Researcher: The target is a ribosomal protein eL8/eL30/eS12/Gadd45 domain-containing protein from Aquificota: MGCLENKKLRKLGVSKENVKENLKKQIVNFLQLGWRSRQIKIGFDDSIKEIRKGKKGFLIVAEDIAERTKRNILREHKGEYFQIFKKAEIGHFLGRGEVGIIFVPETKFGLKLKNLLKQYLQLDTRR

The starting antibody Fv is: VH: QVQLVQSGAEVKKPGASVKVSCKASGYFFILFPIHWVRQAPGQGLEWMGYIWALFNIAKYNEKFRGKATMTSDTSASTAYMELSSLRSDDTAVYYCARTSDSSYSFLYWGQGTTVTVSS VL: DIVMTQSPSTLSASVGDRVTITCKASQDIGDLLAWYQQKPGKAPKLLISDATSLESGVPSRFSGSGSGTEFTLTISSLQPDDFATYFCQQVDELPFTFGQGTKLEIK

This is the structural model for those sequences.
Amino acid sequence: MGCLENKKLRKLGVSKENVKENLKKQIVNFLQLGWRSRQIKIGFDDSIKEIRKGKKGFLIVAEDIAERTKRNILREHKGEYFQIFKKAEIGHFLGRGEVGIIFVPETKFGLKLKNLLKQYLQLDTRR
Amino acid sequence: QVQLVQSGAEVKKPGASVKVSCKASGYFFILFPIHWVRQAPGQGLEWMGYIWALFNIAKYNEKFRGKATMTSDTSASTAYMELSSLRSDDTAVYYCARTSDSSYSFLYWGQGTTVTVSS
Amino acid sequence: DIVMTQSPSTLSASVGDRVTITCKASQDIGDLLAWYQQKPGKAPKLLISDATSLESGVPSRFSGSGSGTEFTLTISSLQPDDFATYFCQQVDELPFTFGQGTKLEIK
């Protein structure tokens, strides 16, 4: 099963590396759009406010986030979360300082972003 | 339900170009390639290539390299195929298609766009 | 390119007949073959995927068999609705080539 998507990619004449690069690019584009259009929340404080309001959604947690910060947010958030970027990377493509946490509401936009994240990470775990 | 709706018939003179559209609905557009298939009058089916919006990648049948250009507009969930330097033997019905979720076979088809090239 | 050769090019048969259409690939394609039905003025309709898997909503009188280089579409008891042209397609490697088609005419 882990090779099913890779098998399809080979039949369509695309490399795994090219696919990973383009998926990551699309995730960045969606995050930039989501930020500009106010469809995501960034930072621990704004994210935990949304979680405590009972908003459905998921988190993107920086790969290099402090363990204490990760533990604290995951104590409040029992749903899905994904790790894909370092906090400096997130800051860079959003035009901000370091960003450790993003909350993505379960909207039509959020579900599309989640699909991209799942597709990317599925490919990444098969290395 | 997955649906592919193509633009209307076109009549063109030799040397012109034409751009056929294929609007997708009922699924996440960028996750599946849109394939293009040609059928000349009274003839069989020919695979022309695909555009895959997720990866910004187009792949072409060598026969149509330089003739066809496949692009997409993700915000409109629409694929395009442009045919350049039209000749009378480009007269055909052009279909867009998408695979099923579980195979490489084309389960979903547009209704077809007839392109007629005559002087 | 993988060449797909169908036979016969035209087939005449009566309602109730058992009809067999053959598709030959120029190289081993495993089971990566699709069968389509096309009626005049209409887009092709997928009948069978992966050589043998009948698509949902397709009557059970249709069946597919074969692997490797030789494949067969069978209609066990021909009905008036089966008047159409039939195409095979390999989906093993790009370009995903079609057979030339078999026109099924009902007597």
């Amino acid at each position: 099963m882990g090779c099913l998507e890779n098998k399809k990619l080979r039949k369509l004449g695309v490399s795994k590396e090219n696919v990973k690069e383009n998926l990551k690019k699309q995730i960045v584009n969606f995050l930039q759009l989501g930020w500009r259009s106010r469809q995501i929340k960034i930072g621990f404080d704004d994210s935990i406010k949304e979680i405590r309001k009972g908003k459905k959604g998921f988190l993107i947690v920086a790969e290099d986030i402090a363990e204490r910060t990760k533990r604290n947010i995951l104590r409040e958030h029992k749903g899905e979360y994904f790790q894909i970027f370092k906090k400096a990377e997130i800051g860079h493509f959003l035009g901000r300082g370091e960003v450790g946490i993003i909350f993505v509401p379960e909207t039509k936009f959020g579900l599309k972003l989640k699909n991209l994240l799942k597709q990317y990470l599925q490919l990444d775990t098969r290395r | 339900q997955v649906q592919l709706v193509q633009s209307g018939a076109e009549v063109k003179k030799p040397g012109a170009s034409v751009k056929v559209s294929c609007k997708a609905s009922g699924y996440f557009f960028i996750l599946f390639p849109i394939h293009w298939v040609r059928q000349a009058p009274g003839q069989g089916l020919e695979w022309m290539g695909y555009i895959w919006a997720l990866f910004n990648i187009a792949k072409y049948n060598e026969k149509f390299r330089g003739k066809a250009t496949m692009t997409s507009d993700t915000s409109a969930s629409t694929a395009y195929m442009e045919l350049s330097s039209l000749r009378s033997d480009d007269t055909a019905v052009y279909y867009c298609a998408r695979t099923s979720d579980s195979s490489y076979s084309f389960l979903y088809w547009g209704q077809g766009t007839t392109v007629t090239v005559s002087s | 390119d993988i060449v797909m050769t169908q036979s016969p090019s035209t087939l005449s048969a009566s309602v109730g007949d058992r009809v067999t259409i053959t598709c030959k690939a120029s190289q081993d394609i495993g089971d990566l073959l699709a069968w389509y039905q096309q009626k005049p003025g209409k887009a092709p309709k997928l009948l069978i995927s992966d050589a043998t898997s009948l698509e949902s909503g397709v009557p059970s009188r249709f069946s597919g068999s074969g692997s490797g280089t030789e494949f067969t579409l069978t209609i066990s008891s021909l009905q008036p609705d089966d008047f159409a042209t039939y195409f095979c397609q390999q989906v093993d490697e790009l370009p995903f080539t079609f057979g030339q088609g078999t026109k099924l005419e009902i007597k």

Modeller: All structures and effects on binding here are computed, not measured.

Researcher: With the heavy (HC) and light (LC) chains each numbered sequentially, the first step is HC Ile57Leu in CDR-H2. What happens?

Modeller: The isoleucine only grazes target Val14. Predicted affinity holds level, so the start remains the working design. Leucine is just as peripheral, which may explain the tolerance, although HC Ser103 gains a backbone hydrogen bond to target Lys8.

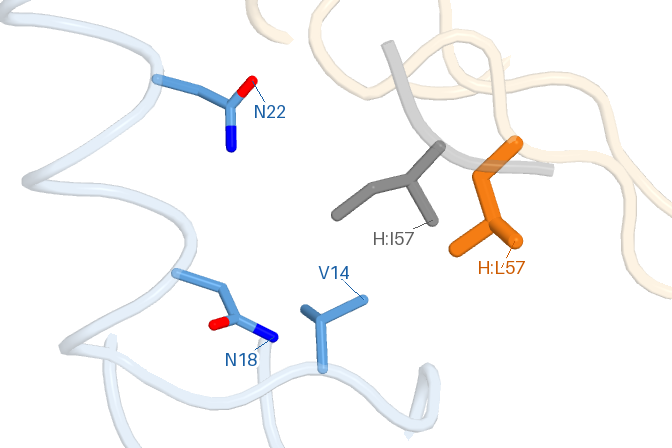
HC Ile57Leu, with the old side chain gray, the new one orange, and target Val14, Asn18 and Asn22 blue. These views use one predicted model apiece and draw its polar contacts as dashes; the discussion ignores those that don't recur across predictions.

Researcher: What about HC Lys59Asn, in the same loop?

Modeller: The lysine rests against target Gly13 and hydrogen-bonds to its backbone. Predicted affinity falls. The variant cannot be placed reliably, but asparagine is plausibly too short to reach that backbone.

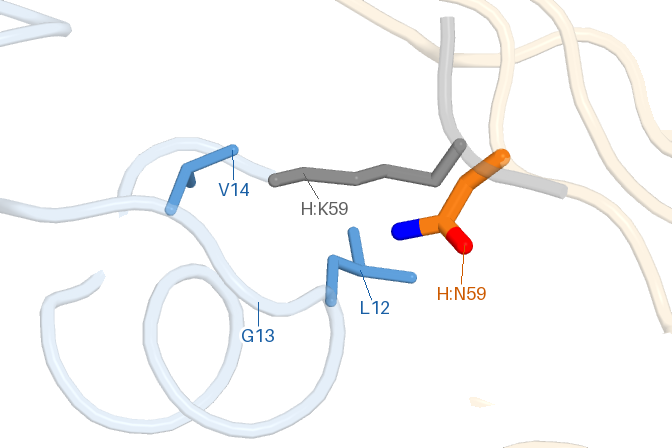
HC Lys59Asn beside target Leu12, Gly13 and Val14.

Researcher: And HC Phe28Thr + LC Asp92Lys?

Modeller: The CDR-H1 phenylalanine lies against target Phe30, Lys112 and Asn115, while the CDR-L3 aspartate makes a salt bridge and a backbone hydrogen bond with target Lys11. Predicted affinity falls sharply, and no dependable pose emerges. Losing the ring or facing one lysine with another could each be responsible.

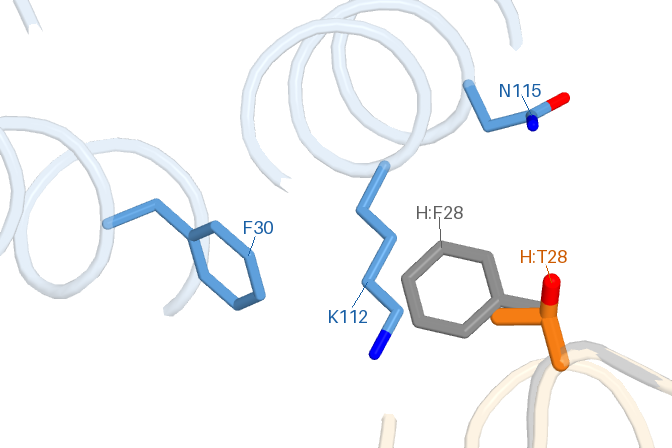
HC Phe28Thr, overlaid on the earlier pose, near target Phe30, Lys112 and Asn115.

Researcher: How does HC Ile30Leu + LC Leu94Tyr fare?

Modeller: HC Ile30 in CDR-H1 brushes target Leu116, and LC Leu94 in CDR-L3 sits against target Leu12. The pair brings a large fall in predicted affinity. The pose is uncertain; tyrosine may crowd target Leu12, but the two effects cannot be separated.

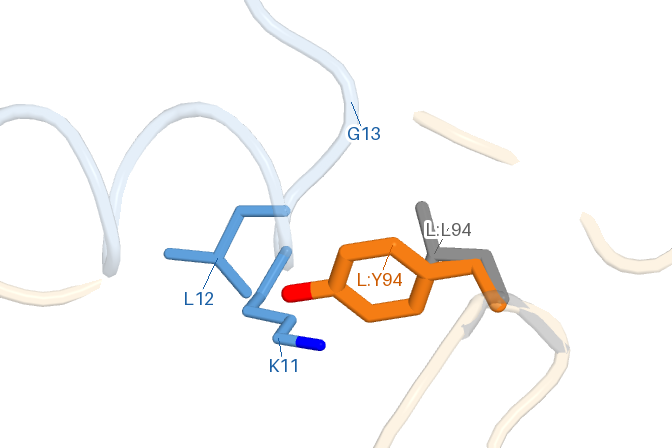
LC Leu94Tyr, overlaid on the earlier pose, near target Lys11, Leu12 and Gly13.

Researcher: What does HC Tyr104Leu do in CDR-H3?

Modeller: The tyrosine contacts target Lys8 and Lys11 and hydrogen-bonds to the backbone of the former. Predicted affinity rises sharply, making this the working design. Leucine gives up that bond but keeps both lysines and reaches target Leu12. LC Asp50 gains a salt bridge to target Lys8, and HC Leu31 and HC Leu54 pick up target Leu23 and Val19 respectively, though HC Trp52 loses target Leu9. The smaller hydrophobic side chain probably lets the surrounding loops settle better.

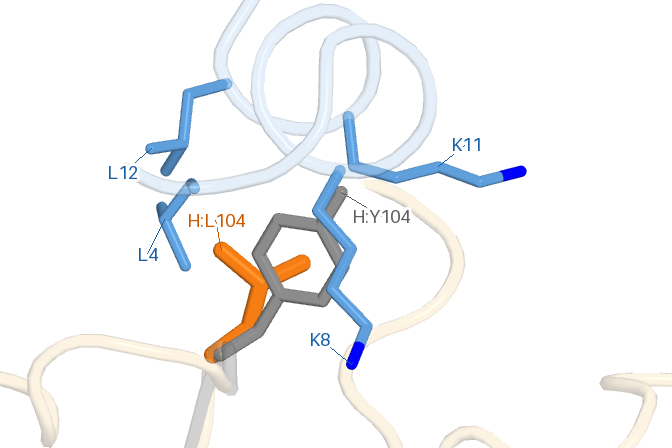
HC Tyr104Leu near target Leu4, Lys8, Lys11 and Leu12, with the old binder overlaid on the new pose.

Researcher: Next is HC Leu31Pro, in CDR-H1.

Modeller: That leucine touches target Met1, Leu23 and Gln119. Predicted affinity falls steeply. Proline keeps two of those partners but loses target Leu23, and its rigid ring may also strain the loop.

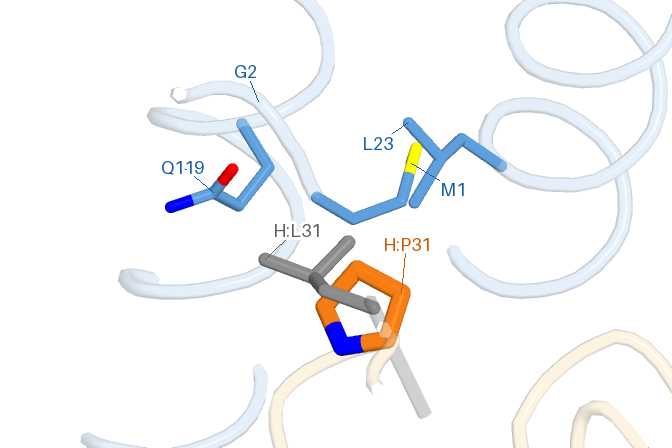
HC Leu31Pro with target Met1, Gly2, Leu23 and Gln119.

Researcher: What about HC Phe28Ile + HC Ser102Ala?

Modeller: The phenylalanine now meets target Asn115, Leu116 and Gln119, and the CDR-H3 serine hydrogen-bonds through its backbone to target Lys8. Predicted affinity is essentially unchanged, so neither mutation is kept. Isoleucine meets target Lys112 and Asn115, while alanine preserves the bond, which needs no hydroxyl. Packing gains and losses elsewhere appear to cancel.

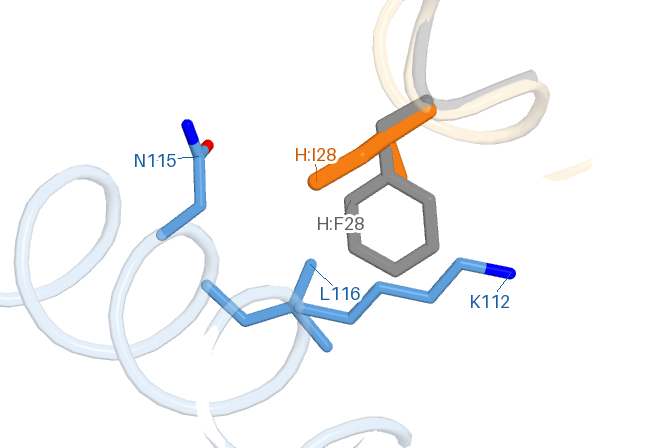
HC Phe28Ile near target Lys112, Asn115 and Leu116, with the old binder overlaid on the new pose.

Researcher: And HC Phe28Ile alone?

Modeller: The ring starts from the same contacts, and predicted affinity again stays level, so phenylalanine remains. Isoleucine meets target Lys112 and Asn115. HC Leu31 loses target Leu23, but new packing elsewhere, against target Leu9, Leu12 and Gln26, may compensate.

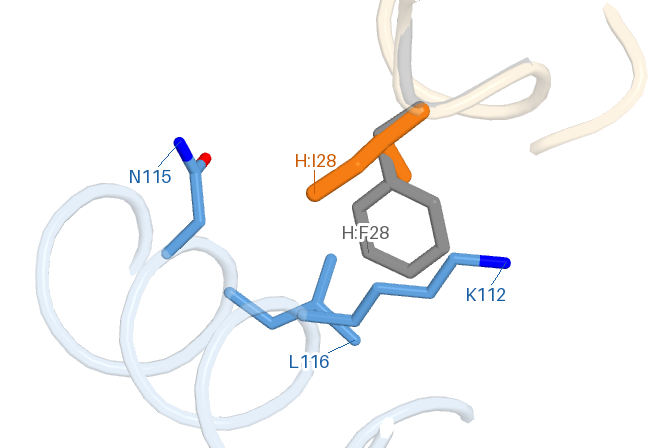
HC Phe28Ile alone near target Lys112, Asn115 and Leu116, with the old binder overlaid on the new pose.

Researcher: What comes of HC Pro33Val + LC Leu32Asp?

Modeller: The CDR-H1 proline skims target Leu12, and the CDR-L1 leucine hardly reaches target Lys8 and Lys11. Predicted affinity rises, and both mutations enter the working design. Valine packs against target Leu12, and aspartate forms a salt bridge with target Lys11. Among other shifts, HC Trp52 trades target Leu12 for Leu4 and Leu9. Both new residues seem to suit their partners, but this step cannot divide the credit.

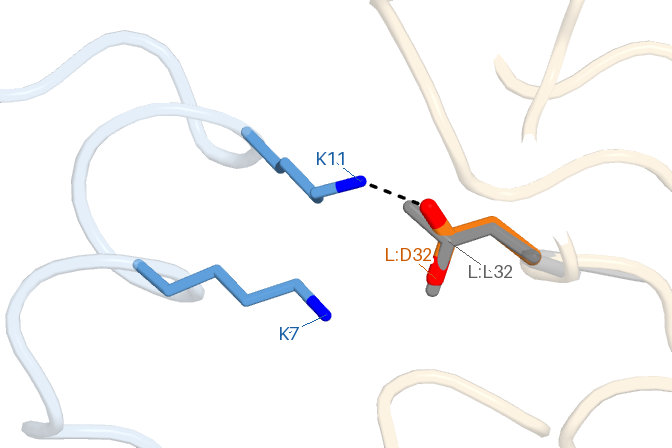
LC Leu32Asp near target Lys7 and Lys11, with the old binder overlaid on the new pose.

Researcher: And HC Asp101Ser + LC Leu94Phe?

Modeller: The CDR-H3 aspartate shares a backbone-to-backbone hydrogen bond with target Gly2, and the leucine contacts target Leu12. Predicted affinity falls a long way. The bond moves to target Cys3. Phenylalanine still touches target Leu12, but LC Phe96 no longer does; HC Lys59 also loses its bond to target Gly13, and HC Trp52 loses target Leu4. An oversized ring could be disturbing the site, though the serine may contribute.

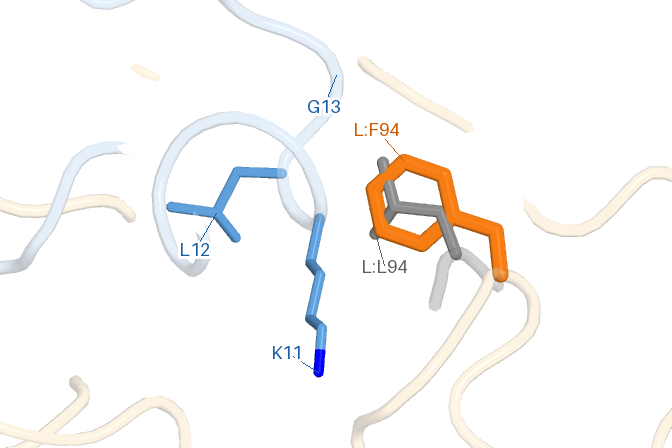
LC Leu94Phe beside target Lys11, Leu12 and Gly13.

Researcher: How does HC Phe28Ile do on this working design?

Modeller: Here the ring lies against target Phe30, Lys112 and Leu116. This time predicted affinity falls. Isoleucine reaches only target Lys112 and Asn115, giving up two hydrophobic partners. The same mutation probably costs more now because the ring is better seated.

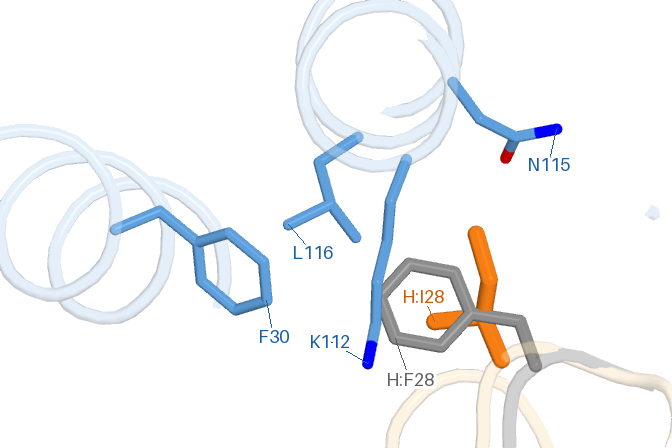
HC Phe28Ile with target Phe30, Lys112, Asn115 and Leu116.

Researcher: What about HC Ser103Gly, in CDR-H3?

Modeller: The serine makes only glancing contact with target Lys8. Predicted affinity hardly moves, and serine stays. Glycine adds a backbone hydrogen bond to that lysine, perhaps offset by greater loop flexibility.

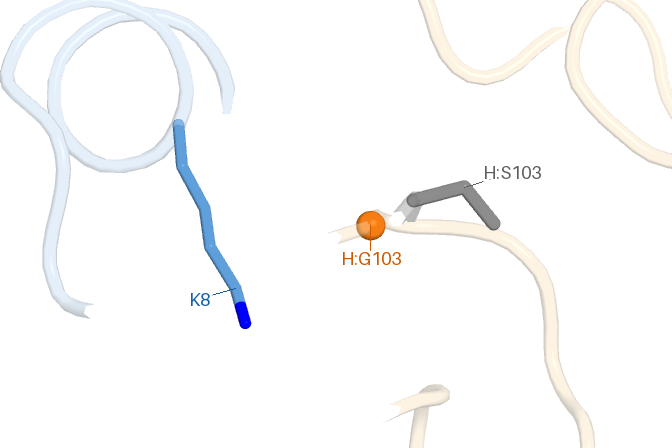
HC Ser103Gly beside target Lys8.

Researcher: Next is HC Ile30Leu + LC Phe96Val.

Modeller: The isoleucine now rests on target Gln26, and the CDR-L3 phenylalanine on target Leu12. There is a steep fall in predicted affinity, with no trustworthy pose. Valine may leave a gap beside target Leu12. However, HC Ile30Leu has now appeared in two unfavorable pairs, so it could share the blame.

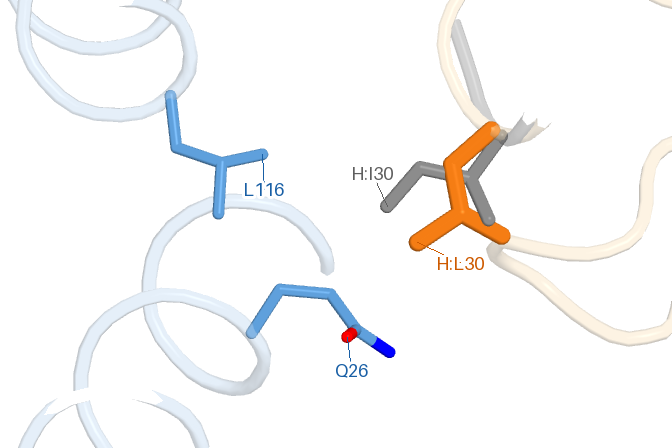
HC Ile30Leu, overlaid on the earlier pose, near target Gln26 and Leu116.

Researcher: And HC Phe28His?

Modeller: Phenylalanine contacts target Phe30, Lys112 and Leu116. With histidine, predicted affinity falls heavily. The new ring hydrogen-bonds to target Asn115 and keeps target Lys112 and Leu116, but loses target Phe30. This patch seems to value hydrophobic packing above an added polar bond.

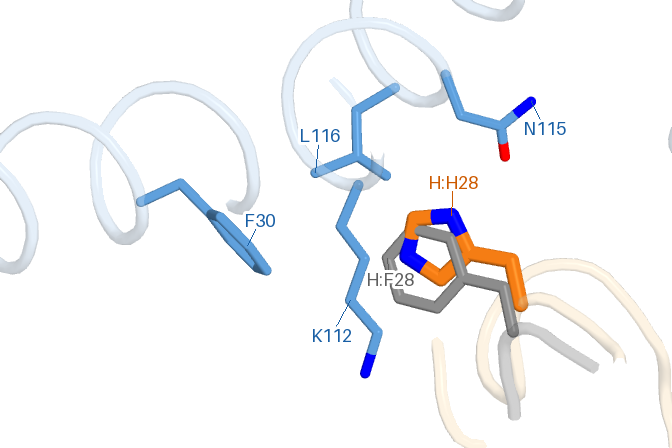
HC Phe28His among target Phe30, Lys112, Asn115 and Leu116.

Researcher: What does LC Asp32Ala do?

Modeller: The aspartate lies against target Lys11 and forms a salt bridge with it. Predicted affinity is about the same, so aspartate is retained. Alanine scarcely reaches the lysine, suggesting that this bridge adds little. The earlier paired gain may owe more to HC Val33, or to removing LC Leu32.

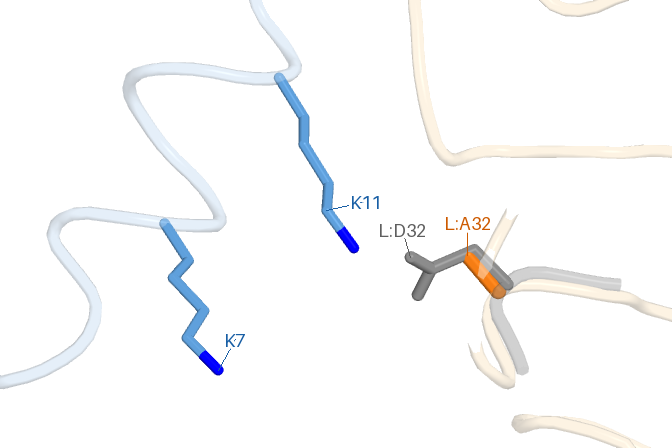
LC Asp32Ala near target Lys7 and Lys11.

Researcher: How about HC Phe55Ile, in CDR-H2?

Modeller: The ring touches target Val14, Asn18, Val19 and Asn22. Predicted affinity rises, and the mutation joins the working design. Isoleucine keeps all of those except target Asn18. No new contact explains the gain, though a compact, branched side chain may fit the valines better.

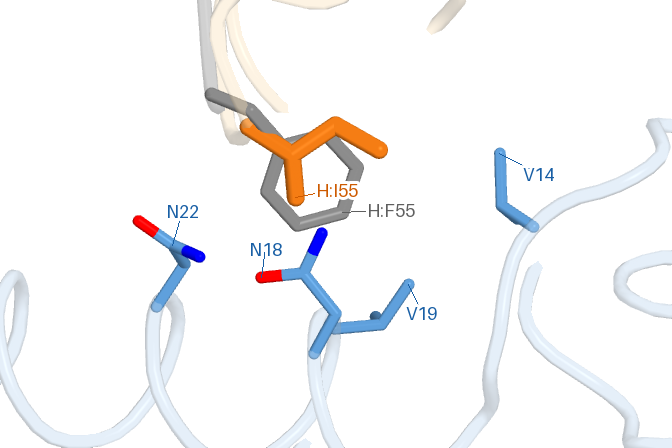
HC Phe55Ile with target Val14, Asn18, Val19 and Asn22.

Researcher: And LC Val91Leu + LC Leu94Ile, both in CDR-L3?

Modeller: The valine grazes target Lys11, and the leucine sits on target Leu12. Predicted affinity holds steady, so neither is adopted. Both replacements reproduce the old contacts, probably because size and chemistry change so little.

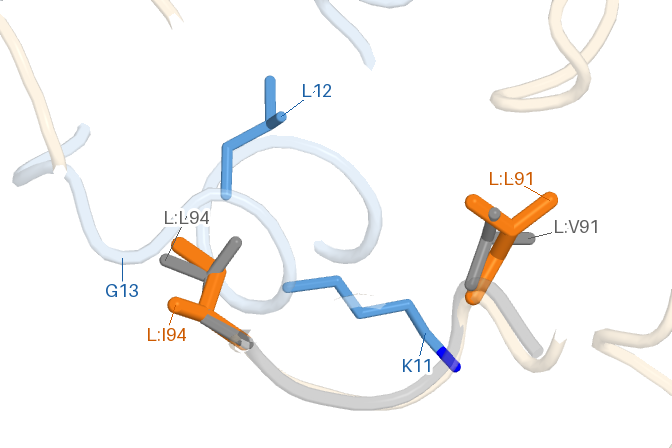
LC Val91Leu + LC Leu94Ile near target Lys11, Leu12 and Gly13.

Researcher: Which design ranks best overall?

Modeller: The one carrying HC Pro33Val + HC Phe55Ile + HC Tyr104Leu + LC Leu32Asp, whose predicted affinity is far above the start's and whose interface is confidently modelled: VH: QVQLVQSGAEVKKPGASVKVSCKASGYFFILFVIHWVRQAPGQGLEWMGYIWALINIAKYNEKFRGKATMTSDTSASTAYMELSSLRSDDTAVYYCARTSDSSLSFLYWGQGTTVTVSS VL: DIVMTQSPSTLSASVGDRVTITCKASQDIGDDLAWYQQKPGKAPKLLISDATSLESGVPSRFSGSGSGTEFTLTISSLQPDDFATYFCQQVDELPFTFGQGTKLEIK

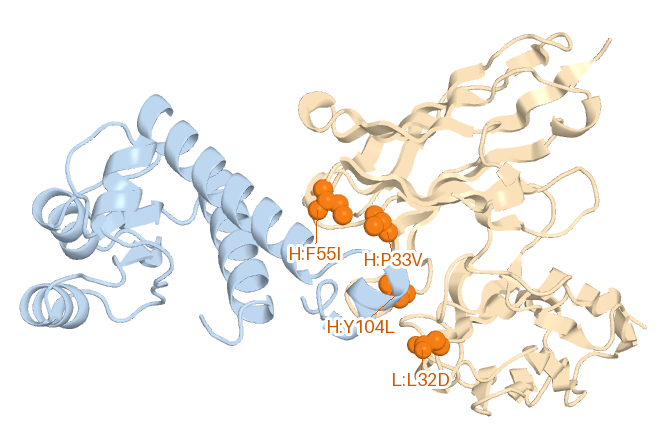
The final complex, target pale blue and binder pale orange, with side chains that differ from the start as orange spheres.

Researcher: What does this target want from a binder?

Modeller: The predictions favor a hydrophobic enclosure around target Leu12, built from HC Val33, HC Tyr50, HC Leu104, LC Leu94 and LC Phe96, with HC Tyr50 and HC Lys59 hydrogen-bonding to the target backbone there. They prefer aliphatic side chains to the original rings at HC 104 and HC 55, but phenylalanine at HC 28, against target Phe30 and Leu116. Aspartates at LC 92 and LC 32 pair with target Lys11, although the latter appears dispensable.

They disfavor proline at HC 31, histidine at HC 28 and asparagine at HC 59. On the weaker evidence of paired mutations, they also argue against aromatics at LC 94, a small residue at LC 96, a positive charge at LC 92 and leucine at HC 30.